Researcher: How does the starting design sit on its target, the large ribosomal subunit protein uL16?

Target: MLMPKRVKYRKTQRGRMKGNSGRGTDVSFGSFGLKAIEPAWITSRQIEAARVAMTRFMKRDGKIWIRIFPDKPVTKKPAETRMGSGKGSPEFWVAVVKPGRIMFEADGVPKEVATEAFRLAAKKLPIKTRFIVRPDYED

Starting nanobody: QVQLVESGGGLVQAGGSLRLSCAASGSLSGVIYMGWYRQAPGKQRELVAAISSSGGTYYADSVKGRFTLSRDNAKNTVYLQMNSLKPEDTAVYYCNVGMGRQYWGQGTQVTVSS

Predicted complex (target, then binder):
Amino acid sequence: MLMPKRVKYRKTQRGRMKGNSGRGTDVSFGSFGLKAIEPAWITSRQIEAARVAMTRFMKRDGKIWIRIFPDKPVTKKPAETRMGSGKGSPEFWVAVVKPGRIMFEADGVPKEVATEAFRLAAKKLPIKTRFIVRPDYED
Amino acid sequence: QVQLVESGGGLVQAGGSLRLSCAASGSLSGVIYMGWYRQAPGKQRELVAAISSSGGTYYADSVKGRFTLSRDNAKNTVYLQMNSLKPEDTAVYYCNVGMGRQYWGQGTQVTVSS
């Protein structure tokens, strides 16, 4: 068995992102949604890349909602190099996402268009995703 | 209520062309998109082409470059020009309008002989 190593401790700390989302698990603004099925930190650049992919494909028709916000700053400076009372400056920002979280929604296009738009968006994201249709959607 | 009437289907040889028309009438304020689906025997209905209220178009990969969707707003009519037809294009073609929910025509048969 692997003895306690820093890697195992880091894996255990990462387990804090395990568990299902308690909020934002249902499509509520549009007819279609893109749901996370893995935990991750999703950077603001990844969110923007996904948004652009959807917008380009949908040709600015329809409507897109972003249901996650990159509100967590990430710094990489070691603690021993920080002076004074503060952290180092953020290098980038992330949204903390748990499985079940709806990340994007769409409406105003056929279901098949939304499906393809979300497929393209998912390529920009670091996790597996699932396409979701609002339960009361009328075919 | 929205009424949709398709026309222009028929029998055509492979490589030929057809032009489908769909005239919409009734309460059309709030139309989000209009377009065409098709359904071959034993297969699920699939989107062929759609045009949004702003004029943006979508085409299924199987028809890109061969089919052209256009709209006459004054007549509330969409047209599907189908060129270079293949036997695989044989299906019932349904006009479709999205307005929060979807509305469907009765369908028009397109048959492409080899």

Modeller: All structures and binding effects here are predictions, not measurements. Numbering is sequential along each chain, without an antibody scheme.

In the binder's CDR1, I32 rests against target G108, and Y33 against V109 and P110. In CDR2, S52 and S54 hydrogen-bond to target D61, T57 makes a backbone hydrogen bond with K59, and Y58 lies against helical F57 and V113. Framework Y37 hydrogen-bonds to target E112, while L47 covers P110 and E112. In CDR3, R101 forms a salt bridge with target E138, and Q102 hydrogen-bonds to Y137 and touches D139.

Researcher: Does S54Y/R101S cost us any binding?

Modeller: Yes, predicted binding falls sharply. The mutant has no reliable docking position. It replaces the serine bonded to target D61 and the arginine paired with E138, so either mutation could be responsible.

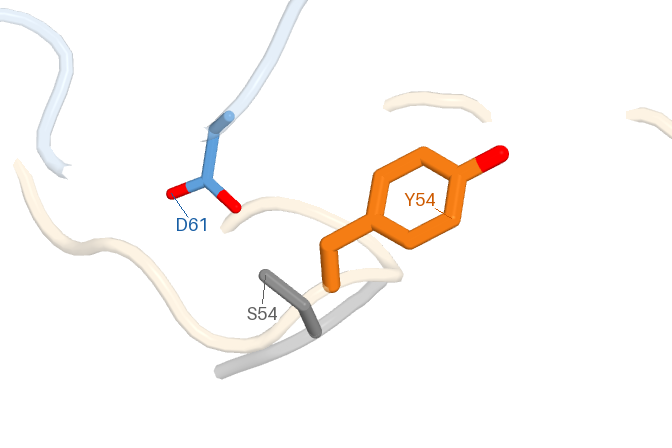
S54Y overlaid on the earlier pose near target D61, with the old side chain gray, the new orange and target residues blue. Dashes in these pictures mark polar contacts in a single prediction; a bond that most other predictions lack is treated as absent in the text.

Researcher: Does Y33F/T57Q leave affinity intact?

Modeller: Yes, predicted affinity is about the same. F33 still covers target V109 and P110, suggesting the hydroxyl is dispensable. Q57 loses the backbone bond to K59 and only grazes the target, but binder G56 gains one to D61, perhaps compensating. The starting design remains the incumbent.

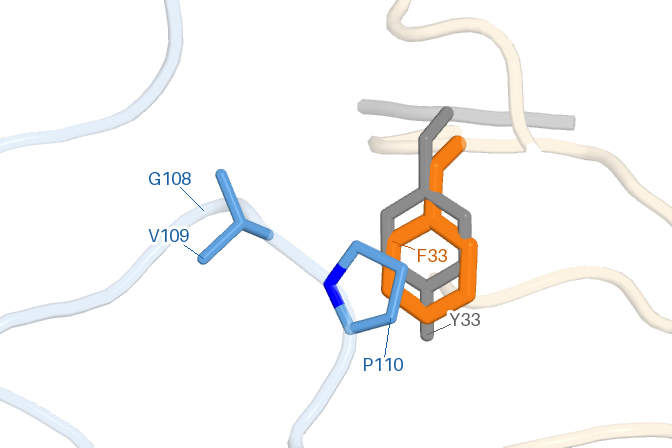
Y33F beside target G108, V109 and P110.

Researcher: How does S52L/Y58M bind compared with the incumbent?

Modeller: Far more weakly, in the prediction. No dependable pose emerges. Leucine cannot make serine's hydrogen bond to target D61, and methionine lacks the ring that lay against F57 and V113. Either loss might matter.

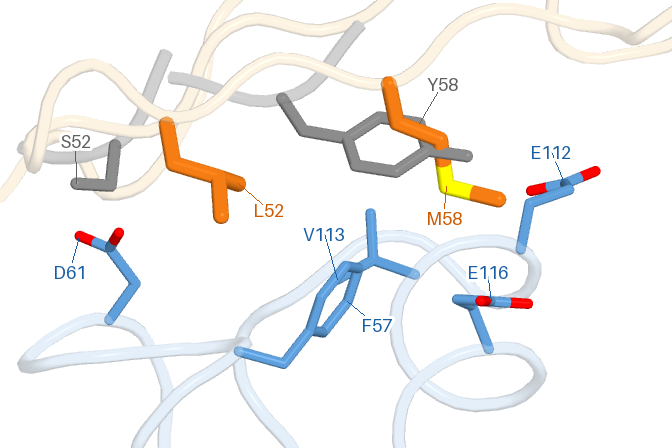
S52L/Y58M with target F57, D61, E112, V113 and E116.

Researcher: Is there a binding cost to I32Q?

Modeller: No, it gains predicted binding and becomes the incumbent. Q32 rests on target G108 as isoleucine did, and binder Y33 now reaches G108 too. A polar amide may suit this loop's exposed backbone better.

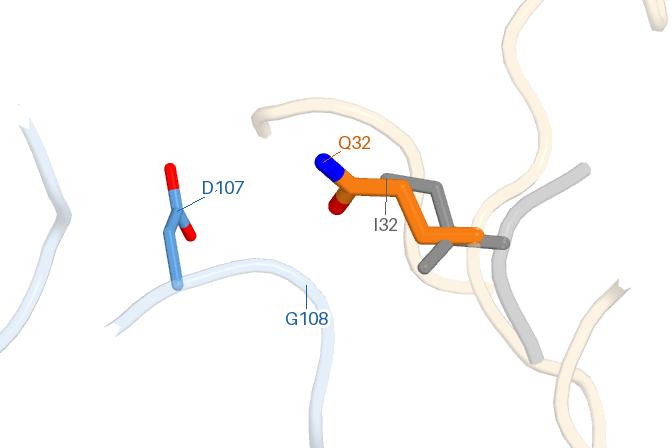
I32Q beside target D107 and G108.

Researcher: Does affinity survive S52D?

Modeller: No, predicted affinity drops steeply. D52 still touches target D61, but a hydrogen bond gives way to two neighboring negative charges, which probably repel.

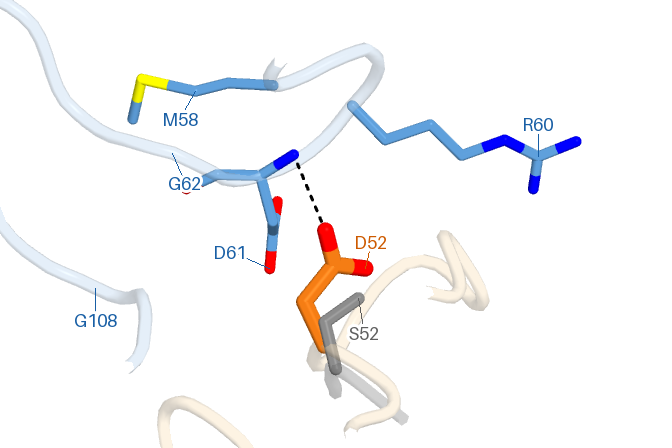
S52D among target M58, R60, D61, G62 and G108.

Researcher: Describe how Y33Q/S52I compares with the incumbent.

Modeller: It is expected to bind much more weakly. Its placement is uncertain. It removes both the ring over target G108, V109 and P110 and a hydroxyl bonded to D61, and their effects cannot be separated.

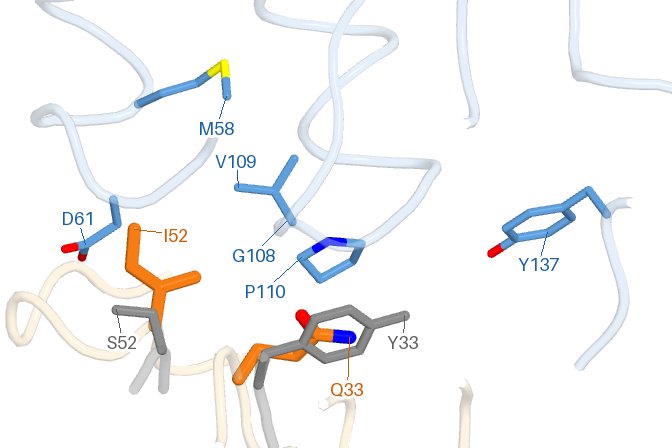
Y33Q/S52I with target M58, D61, G108, V109, P110 and Y137.

Researcher: Do we lose binding with Y33K/R101T?

Modeller: Yes, a great deal in the model. This mutant also lacks a trustworthy pose. Charged lysine seems a poor cover for nonpolar target V109 and P110, but threonine also gives up the salt bridge to E138.

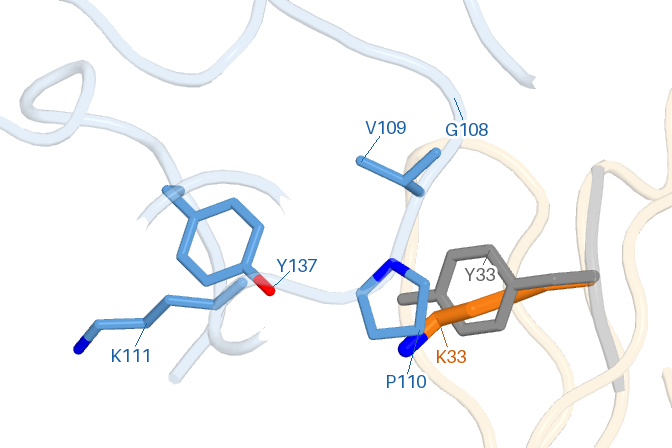
Y33K overlaid on the earlier pose near target G108, V109, P110, K111 and Y137.

Researcher: Is affinity preserved with S54T?

Modeller: Yes, computed affinity holds. Threonine keeps the hydrogen bond to target D61, and its extra methyl appears harmless. The incumbent keeps serine.

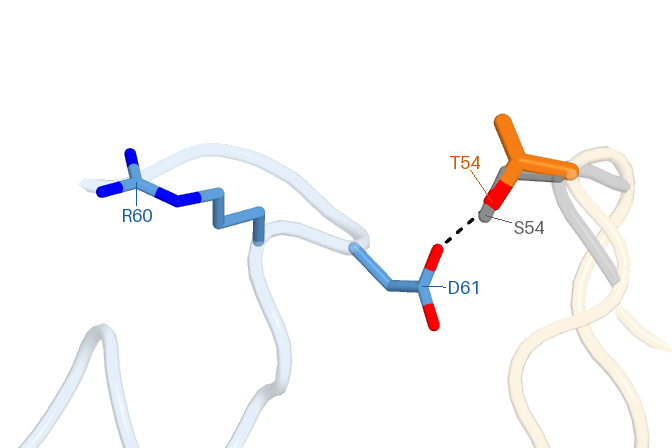
S54T beside target R60 and D61.

Researcher: How does Q32I/M34R measure up?

Modeller: Its modelled binding is far weaker. Restored I32 still touches target G108, but binder Y33 no longer does, undoing the earlier gain. Neither methionine nor arginine at 34 holds a target contact, so contacts leave the size of the drop unexplained. This position usually faces a nanobody's core, where a charge could disturb CDR1.

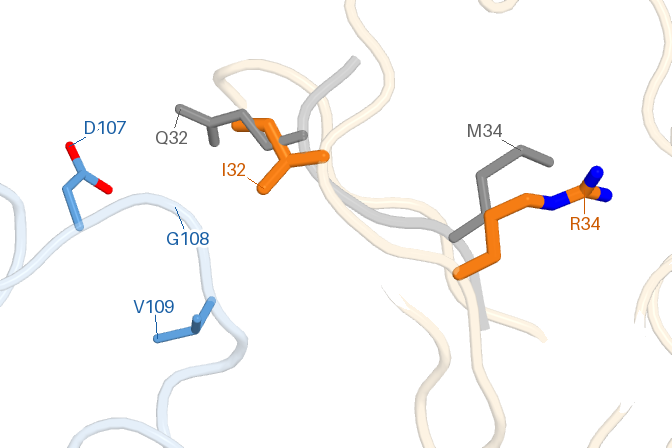
Q32I/M34R near target D107, G108 and V109.

Researcher: Does Y33F/Q102D cost anything?

Modeller: No, predicted binding holds, and the incumbent stays. F33 keeps target V109 and P110, trading G108 for D61. D102 loses the hydrogen bond to Y137 and merely brushes D139, so that bond seems expendable in this pairing.

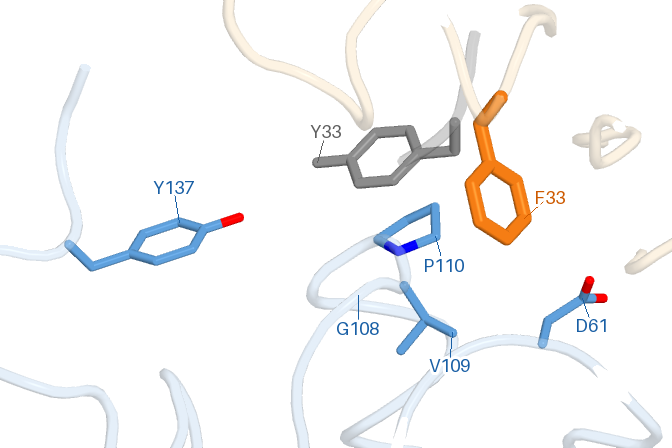
Y33F with target D61, G108, V109, P110 and Y137.

Researcher: Does S52T/Y58R leave affinity intact?

Modeller: Predicted affinity actually increases, making this the incumbent. T52 retains the hydrogen bond to target D61. R58 still touches V113, but now bonds to the backbone of F57 and M58 and forms a salt bridge with D61. Arginine suits such a cluster of acceptors, though neither mutation appears alone.

Elsewhere, binder Y33 leaves G108 and hydrogen-bonds to Y137, G100 gains a backbone bond to R134, and R101 loses its salt bridge to E138.

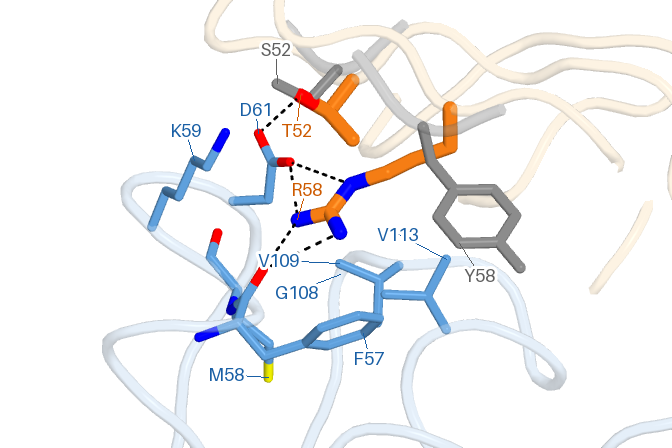
S52T/Y58R with target F57, M58, K59, D61, G108, V109 and V113.

Researcher: How does R58H/G98L bind relative to that?

Modeller: More weakly, by prediction. H58 lies against target F57 and V113 without arginine's backbone bonds or salt bridge. In CDR3, L98 reaches G108, where glycine had no stable contact. Binder Y33 and G100 lose their hydrogen bonds, and Q102 its packing against Y137. Shorter, mostly neutral histidine may be the cause, or leucine may displace the loop.

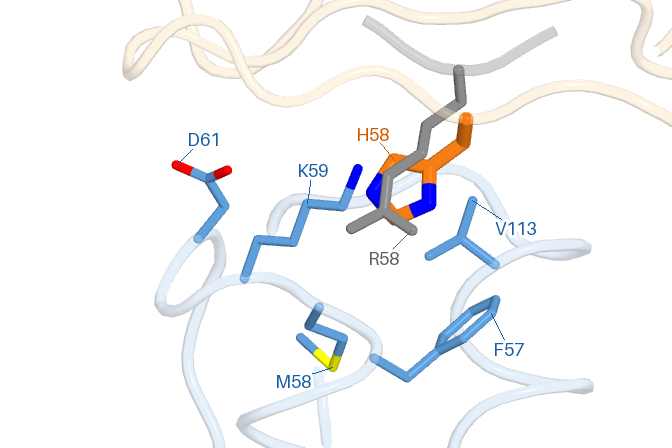
R58H with target F57, M58, K59, D61 and V113.

Researcher: Does Y33F/G100R sacrifice any binding?

Modeller: No, predicted binding improves, and it becomes the incumbent. F33 gives up the hydrogen bond to target Y137 but still covers V109 and P110. R100 keeps the backbone bond to R134 and adds a salt bridge to D136, while binder Q102 gains contact with E138. Earlier Y33F pairings changed little, so the new charge pair is the likelier, though unisolated, cause.

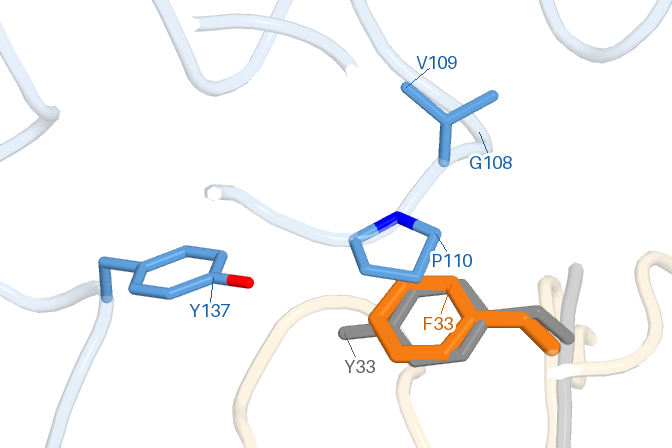
Y33F near target G108, V109, P110 and Y137.

Researcher: Does affinity hold with F33I?

Modeller: No, predicted affinity falls heavily. The mutant has no convincing pose. Isoleucine is also hydrophobic, so target V109 and P110 apparently need the flat ring that tyrosine and phenylalanine share.

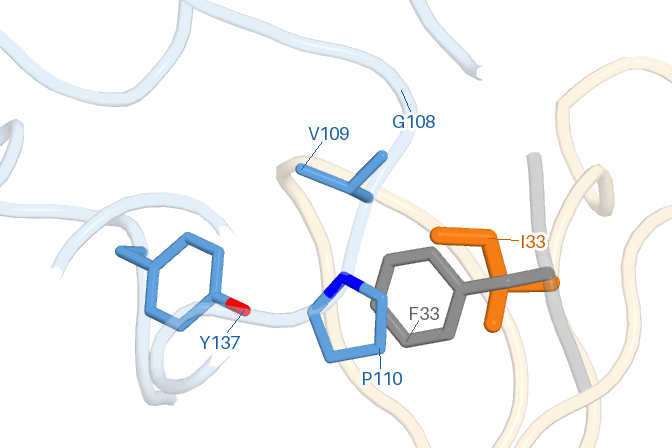
F33I overlaid on the earlier pose near target G108, V109, P110 and Y137.

Researcher: How does G56R compare with the incumbent?

Modeller: It is predicted to bind more weakly. Glycine only skimmed target D61. Arginine forms a salt bridge there but also presses against positively charged K59, and binder Q102 loses its hydrogen bond to Y137. Repulsion may outweigh the new pairing.

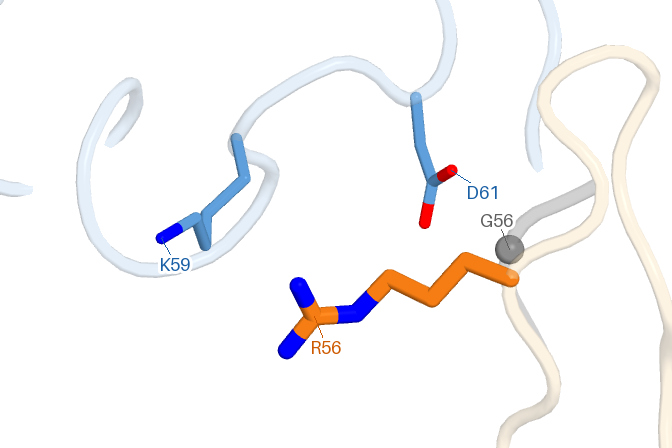
G56R beside target K59 and D61.

Researcher: Which design is best overall?

Modeller: The one carrying I32Q/Y33F/S52T/Y58R/G100R, with a confidently modelled interface and far better predicted binding than the start.

Final design: QVQLVESGGGLVQAGGSLRLSCAASGSLSGVQFMGWYRQAPGKQRELVAAITSSGGTRYADSVKGRFTLSRDNAKNTVYLQMNSLKPEDTAVYYCNVGMRRQYWGQGTQVTVSS

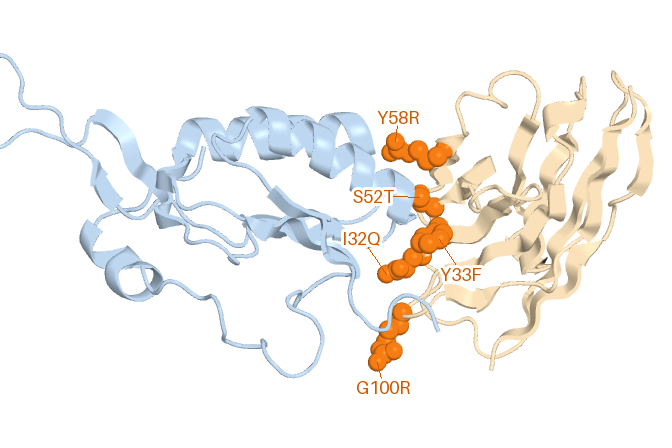
The final complex, target pale blue and binder pale orange, with side chains that differ from the start as orange spheres.

Researcher: What does this target want from a binder?

Modeller: The predictions favor an aromatic ring at binder 33 over target V109 and P110, and glutamine at 32, which in the final design touches G108 and hydrogen-bonds to D107. Around target D61, they favor small hydroxyl side chains at 52 and 54, with arginine at 58 also reaching the F57 and M58 backbone. Arginine at 100 suits target D136. Framework Y37 and L47 hold E112, and Q102 and W104 bond to Y137 and E138, though of these only Q102 is varied.

They disfavor aspartate at 52, isoleucine at 33 and arginine at 56 beside target K59. Less certainly, since these come in pairs, they argue against bulky hydrophobics at 52, flexible polar side chains at 33 and a charge at 34.